Interviewer: The target is the TrpR like protein YerC/YecD: MAQVSKYPISKDIADRIFDIFIKTLLKIHNPQDAQNLTNDLFSPTEKIMLAKRLAIAFLLMKNYQYREISKLLRVSVATVASVNISHKYGSGGYKTILERIAKEEKLEEFFLGIAEQLLKLPASVSKGGGNWRYLLEEVRKSKRKKLNEL

The starting minibinder is: QSHLSKPRQVYNYVVERVEEVREEAEGEGDEEEAEDIIEELLFRGFEILFEFEGDEEAREMKIELVAYARRVQ

Structure prediction before any mutation:
Amino acid sequence: MAQVSKYPISKDIADRIFDIFIKTLLKIHNPQDAQNLTNDLFSPTEKIMLAKRLAIAFLLMKNYQYREISKLLRVSVATVASVNISHKYGSGGYKTILERIAKEEKLEEFFLGIAEQLLKLPASVSKGGGNWRYLLEEVRKSKRKKLNEL
Amino acid sequence: QSHLSKPRQVYNYVVERVEEVREEAEGEGDEEEAEDIIEELLFRGFEILFEFEGDEEAREMKIELVAYARRVQ
């Protein structure tokens, strides 16, 4: 959880600071800009958490079960639920952006790319790393199940 | 409980059951088994709370349960 200053700032100032962050994101013009900025702005742990949140939101949009998501991405049930709260009660940012990605790229390739990056994490950040093919196969099975439900 | 909403009743039940499991584990229980039981209780609680469509208190109870789950996991 992010640390908050012991001197609260006004809502107006906080909104202006966040506007700078939004404007910064809008200045990303190519993949190298995105890579460089995220490497400078976020720690390795923060980048992993952000990538996992996007993967969780995508899987939730595809009606994957919480337990499947929790197992696949090595996240607690609380983390999955937190993302689902933002997805259902938020500003629609997950839905809008992830649907654009789905239109521009194959859903399976995008999701598998995210899952592969998460599964490549070194043993120092998690115990056991020998289940990668099984996890990818579970994703593919869940994709076929969801298509049948449509 | 007629004076408590159903989402708050679900939240209270889950928290109470989790605390009972934690207290038993501190005594003589198996900590790994307790962690599995706690995760299942939390998962079921979230499933039930997400069934309350459009309920503001259900929204609040989900947020509270996330905070609680992070403290106990």

Designer: All structures and binding effects here are computed predictions, and none is a measurement.

Interviewer: What does F50D, in the binder's second helix, do?

Designer: It ranks better and becomes the reference. The starting design has no reliable placement on the target, whereas D50 hydrogen-bonds to target Y66 and N84 and forms a salt bridge with K88. A carboxylate probably suits this polar, positively charged patch better than a phenyl ring.

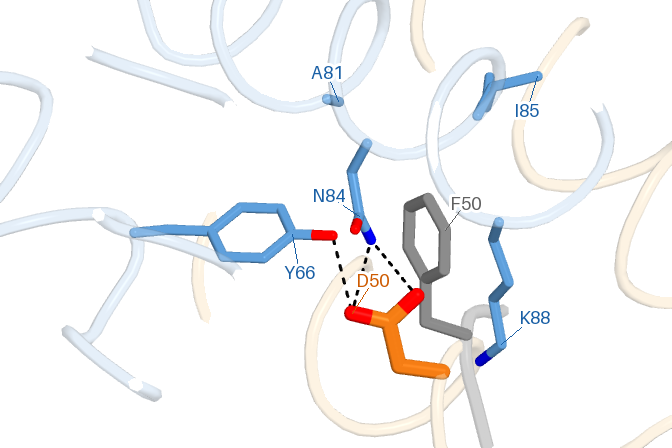
F50D is shown with the old side chain gray, the new one orange, and target Y66, A81, N84, I85 and K88 blue. Only one of the repeated predictions is pictured each time, with dashes for its possible hydrogen bonds; only those that persist from model to model count as bonds in the text.

Interviewer: And E31A with F46L, in the same helix?

Designer: The predicted effect is negative. Binder E31 has no regular partner on the target, but F46 rests against target Y66, V77 and A81, and the variant's placement is uncertain. Leucine may be too small to cover that surface, though the trial doesn't separate the edits.

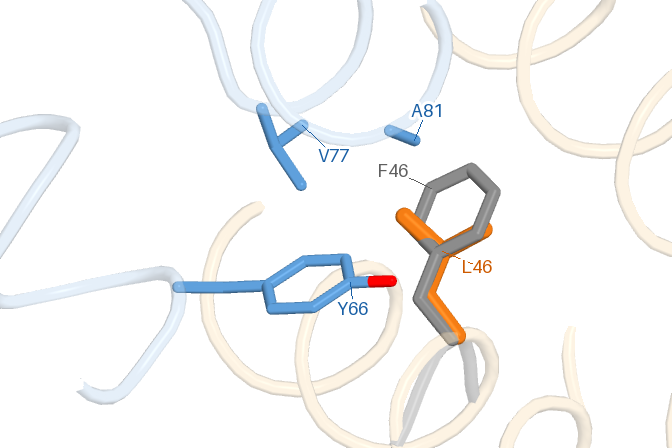
F46L is overlaid on the reference pose beside target Y66, V77 and A81.

Interviewer: How does D50S fare?

Designer: It ranks far worse, with no dependable pose. Serine can hydrogen-bond, but it is shorter than aspartate and neutral, so it presumably cannot replace the links to target Y66, N84 and K88.

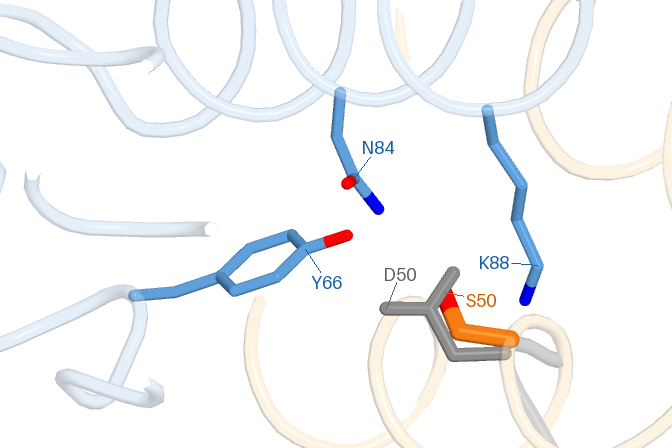
D50S is overlaid on the reference pose near target Y66, N84 and K88.

Interviewer: What about I37A and E39D, also in helix 2?

Designer: The pair ranks better, and both edits enter the reference. Binder position 37 makes no consistent target contact before or after, and shortening E39 only removes a glancing touch with target S70. The contacts don't explain the gain.

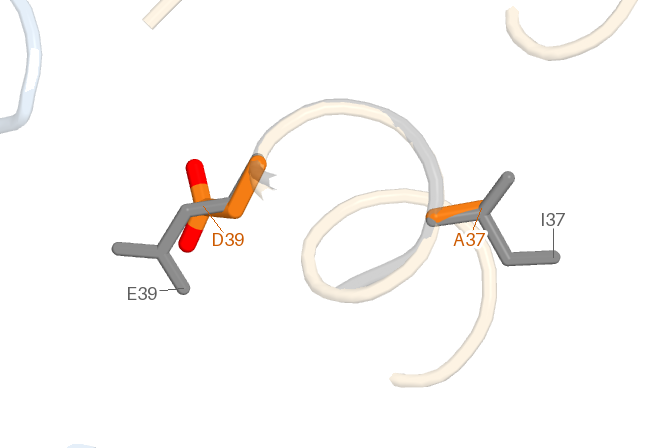
E39D and I37A are shown with the old binder overlaid on the new pose.

Interviewer: What happens with K62L, in helix 3?

Designer: That ranks worse. Binder K62 lies against target I85 and Y89 and hydrogen-bonds to Y89, while leucine keeps only I85. Binder L42 also loses target V77, and D50 its hydrogen bond to target Y66. These losses seem to outweigh any relief from removing a positive charge near target K88.

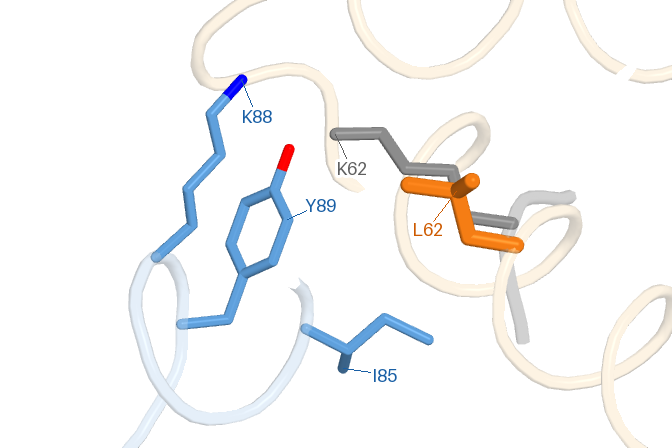
K62L is shown with target I85, K88 and Y89.

Interviewer: And F43A in helix 2 with R59M in helix 3?

Designer: The predicted effect is large and positive, making this the reference. Binder F43 touches target Y66, R67, S70 and V77; alanine keeps just R67 and V77. Binder D36 gains a salt bridge to target R67, and E47 and D50 settle against target Y66, although binder L42 and R70 lose target V77 and A78, respectively. M59 meets target Y89, as the arginine does.

Removing the ring may let helix 2 seat more snugly, and methionine may suit Y89 by offering a flexible, uncharged surface. Neither edit can take the credit alone.

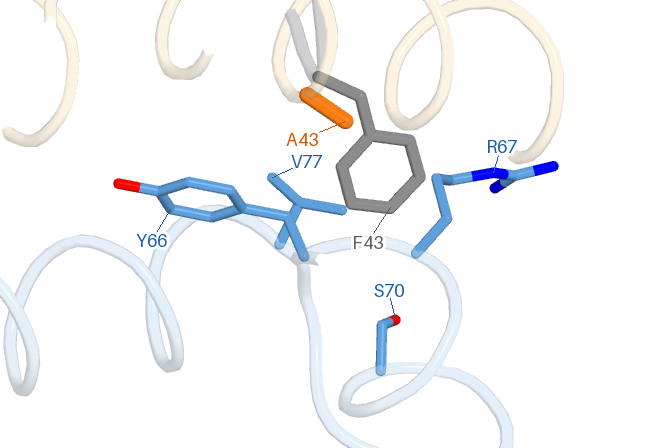
F43A is shown with target Y66, R67, S70 and V77.

Interviewer: What comes of combining D36Y and K62L?

Designer: It ranks far worse. Tyrosine gives up the salt bridge to target R67, and leucine again loses target Y89. The binder shifts, with D50 trading target Y66 for hydrogen bonds to N84 and K88. K62L is unfavorable alone on an earlier reference, so it probably contributes, and the lost charge pair may add to the cost.

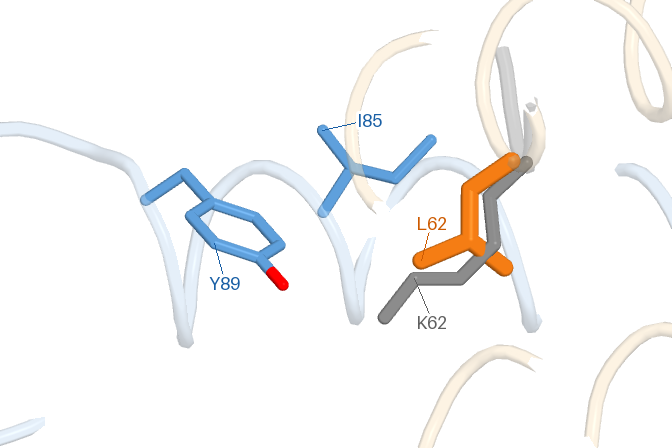
K62L is shown near target I85 and Y89, with the old binder overlaid on the new pose.

Interviewer: How about K62Y with V66F, both in helix 3?

Designer: The predicted effect is negative. Y62 hydrogen-bonds to target Y66 and N84 and touches A81 and I85, but leaves Y89. Binder F66 keeps valine's contacts with target A81 and S82 and adds I85. Elsewhere, binder E47 gains a hydrogen bond to the backbone of target Y66, while D50 stops packing against that residue and I63 loses target I85. The two rings may displace more useful contacts than they add.

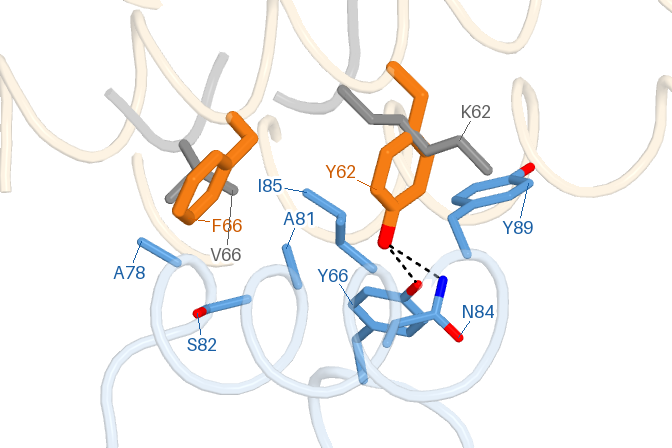
K62Y and V66F are shown with target residues including Y66, A81, N84, I85 and Y89.

Interviewer: And D36E with E40Y, in helix 2?

Designer: The ranking is essentially unchanged, so the reference stays. E36 preserves the salt bridge to target R67, while Y40 replaces a second bridge with packing against that arginine. One acid may be enough when an aromatic ring lies alongside.

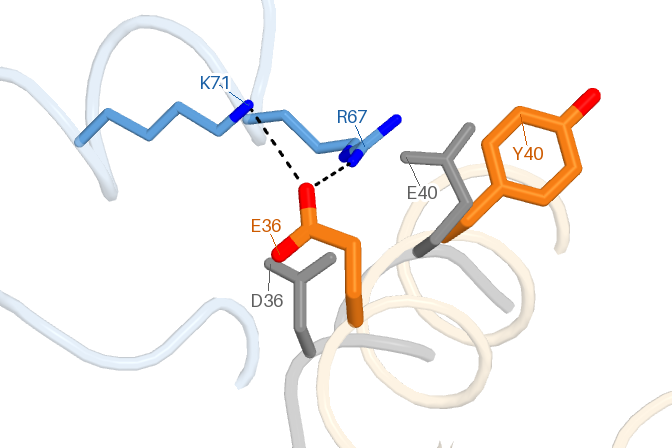
D36E and E40Y are shown with target R67 and K71.

Interviewer: What do A43F and D50W do together?

Designer: They rank far worse. Tryptophan keeps a hydrogen bond to target Y66 and lies against N84, K88 and Y89, but cannot form the salt bridge. F43 touches target Y66 and R67 in place of R67 and V77, and binder D36 and E47 lose their partners. Both the added bulk and the missing charge are plausible causes.

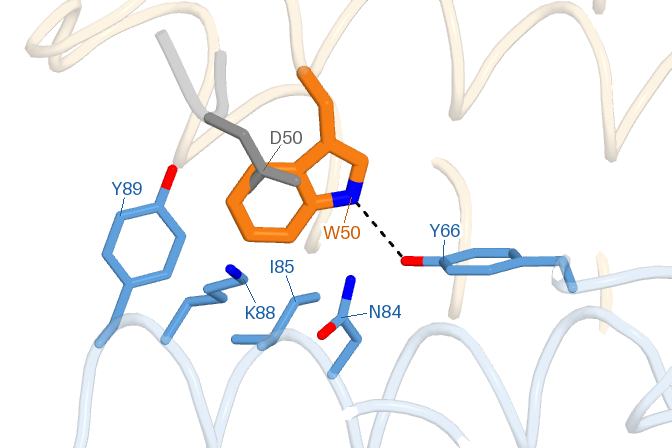
D50W is shown with target Y66, N84, I85, K88 and Y89.

Interviewer: What about A69M, near the end of helix 3?

Designer: The predicted effect is about neutral, and the edit isn't kept. Methionine sits against target A78, which alanine only grazes. Binder L42 gains contact with target V77 and D39 hydrogen-bonds to its backbone, while F46 loses it. These changes may cancel out.

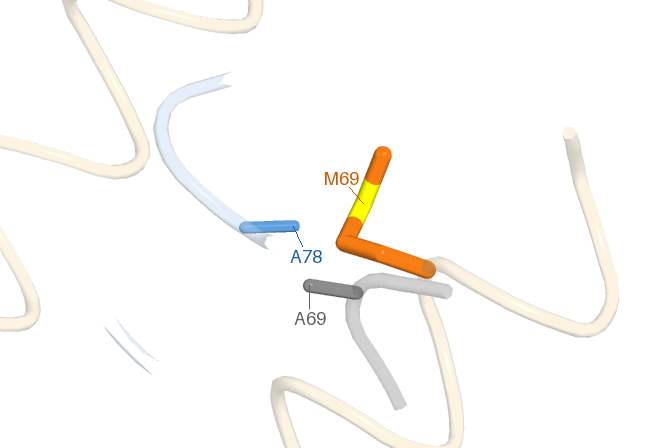
A69M is shown with target A78.

Interviewer: How does D39T with D50L compare?

Designer: It ranks far worse, and its placement is unreliable. In the current reference, D39 rests against target V77, and D50 engages target Y66 and K88. Leucine is close to aspartate in size, but its side chain offers neither charge nor hydrogen bonds. That is a likely cause, though D39T may contribute.

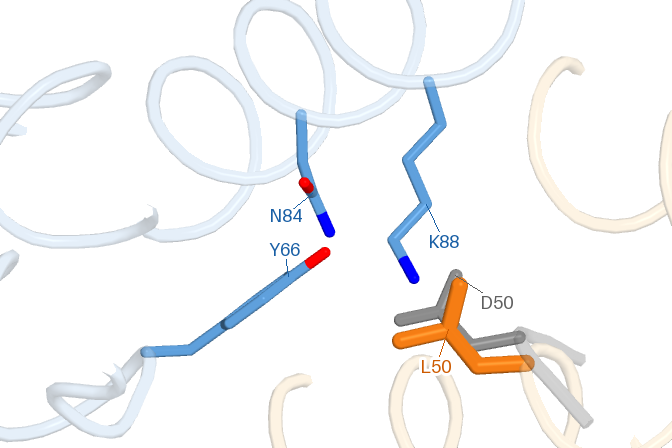
D50L is shown with target Y66, N84 and K88.

Interviewer: And D39V with E47Y, along helix 2?

Designer: The predicted effect is strongly negative. Binder position 39 switches from target V77 to R67, and Y47 only brushes target Y66, where glutamate packs. Losing two acids near positive R67 might matter, but the contacts don't clearly explain so large a drop.

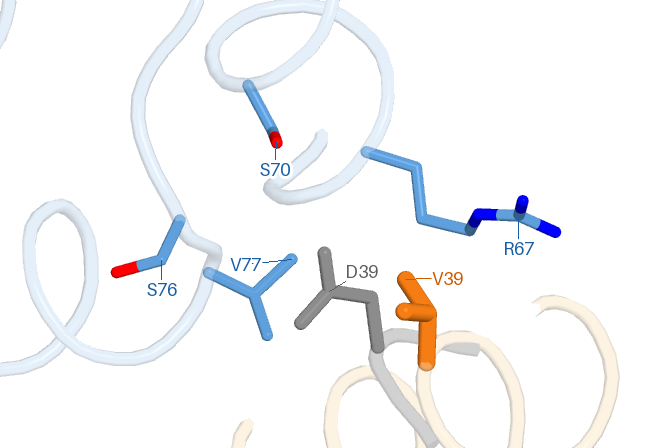
D39V is shown with target R67, S70, S76 and V77.

Interviewer: What follows from D50K and M59Q?

Designer: This variant ranks far worse, with no trustworthy pose. Lysine puts a positive charge where aspartate pairs with target K88, which suggests repulsion. Glutamine is also more polar than the methionine lying against target Y89, but its share is unknown.

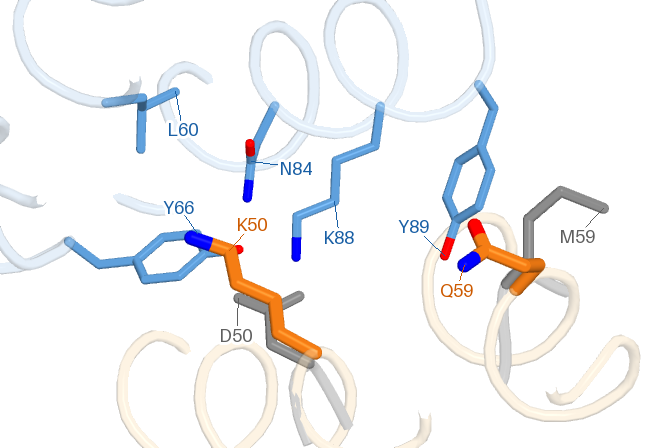
D50K and M59Q are overlaid on the reference pose near target L60, Y66, N84, K88 and Y89.

Interviewer: What does E47R do?

Designer: It ranks about level with the reference and isn't carried forward. Arginine only skims target Y66, so neither glutamate's closer packing nor its charge appears essential.

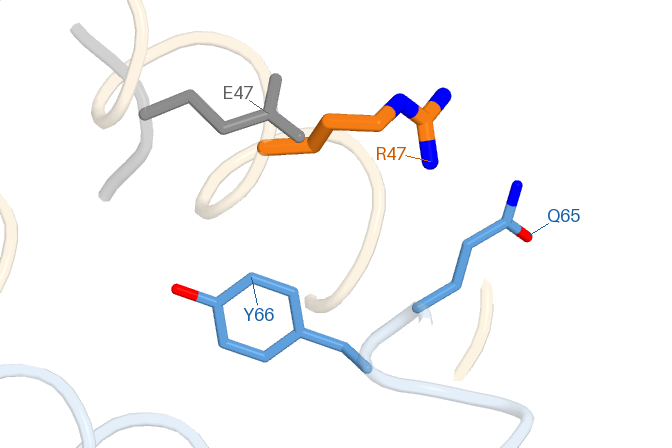
E47R is shown with target Q65 and Y66.

Interviewer: And D50G?

Designer: The predicted effect is large and negative. Glycine loses the hydrogen bond and packing with target Y66, and the salt bridge to K88 dwindles to a faint touch. Binder K62 also stops packing against target Y89, and new packing between E40 and target R67 apparently cannot compensate.

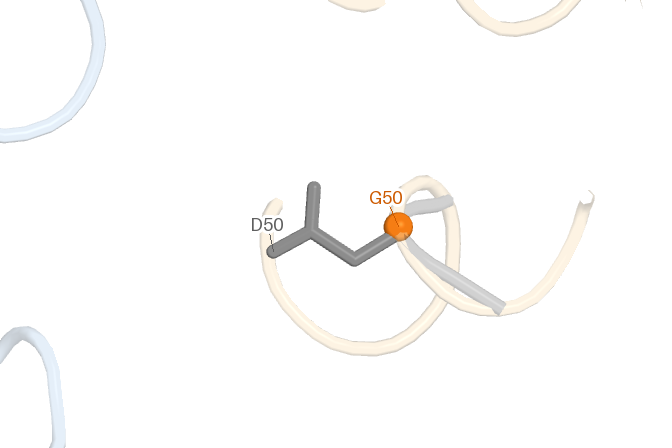
D50G is shown with the old binder overlaid on the new pose.

Interviewer: Which design is best overall?

Designer: The one carrying I37A, E39D, F43A, F50D and R59M, which ranks far better than the start and has a confidently predicted interface. Its sequence is: QSHLSKPRQVYNYVVERVEEVREEAEGEGDEEEAEDAIDELLARGFEILDEFEGDEEAMEMKIELVAYARRVQ

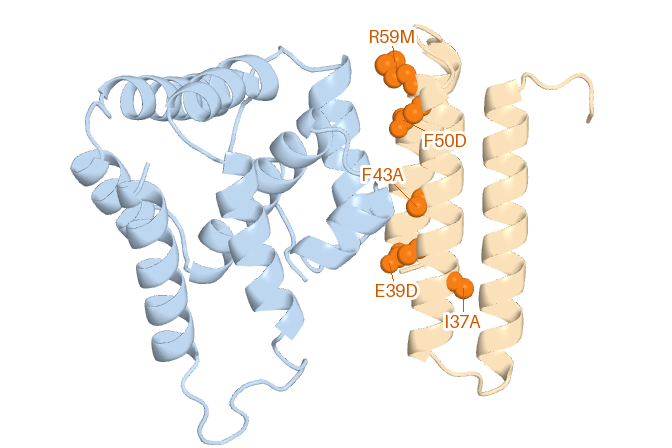
The final complex shows the target pale blue, the binder pale orange, and side chains that differ from the start as orange spheres.

Interviewer: What does this target want from a binder?

Designer: Above all, the predictions favor aspartate at binder position 50, facing target Y66 and K88. Serine and glycine rank far worse there, as do tryptophan, leucine and lysine in paired edits. Along the same helix, they favor an acid at 36 for target R67, a small residue at 43 against R67 and V77, aspartate at 39 beside V77, and phenylalanine at 46 across Y66, V77 and A81. Those preferences rest on paired edits and are less certain.

On helix 3, they favor lysine at 62, reaching target I85 and Y89, and possibly methionine at 59 beside Y89. Binder I63 adds nonpolar packing against target I85, and binder V66 against A81 and S82. Binder positions 40, 47 and 69 tolerate some change. The predictions argue against losing the charge at 50 or putting leucine at 62 and, more tentatively, against large rings at 43, 62 and 66, even when they add contacts.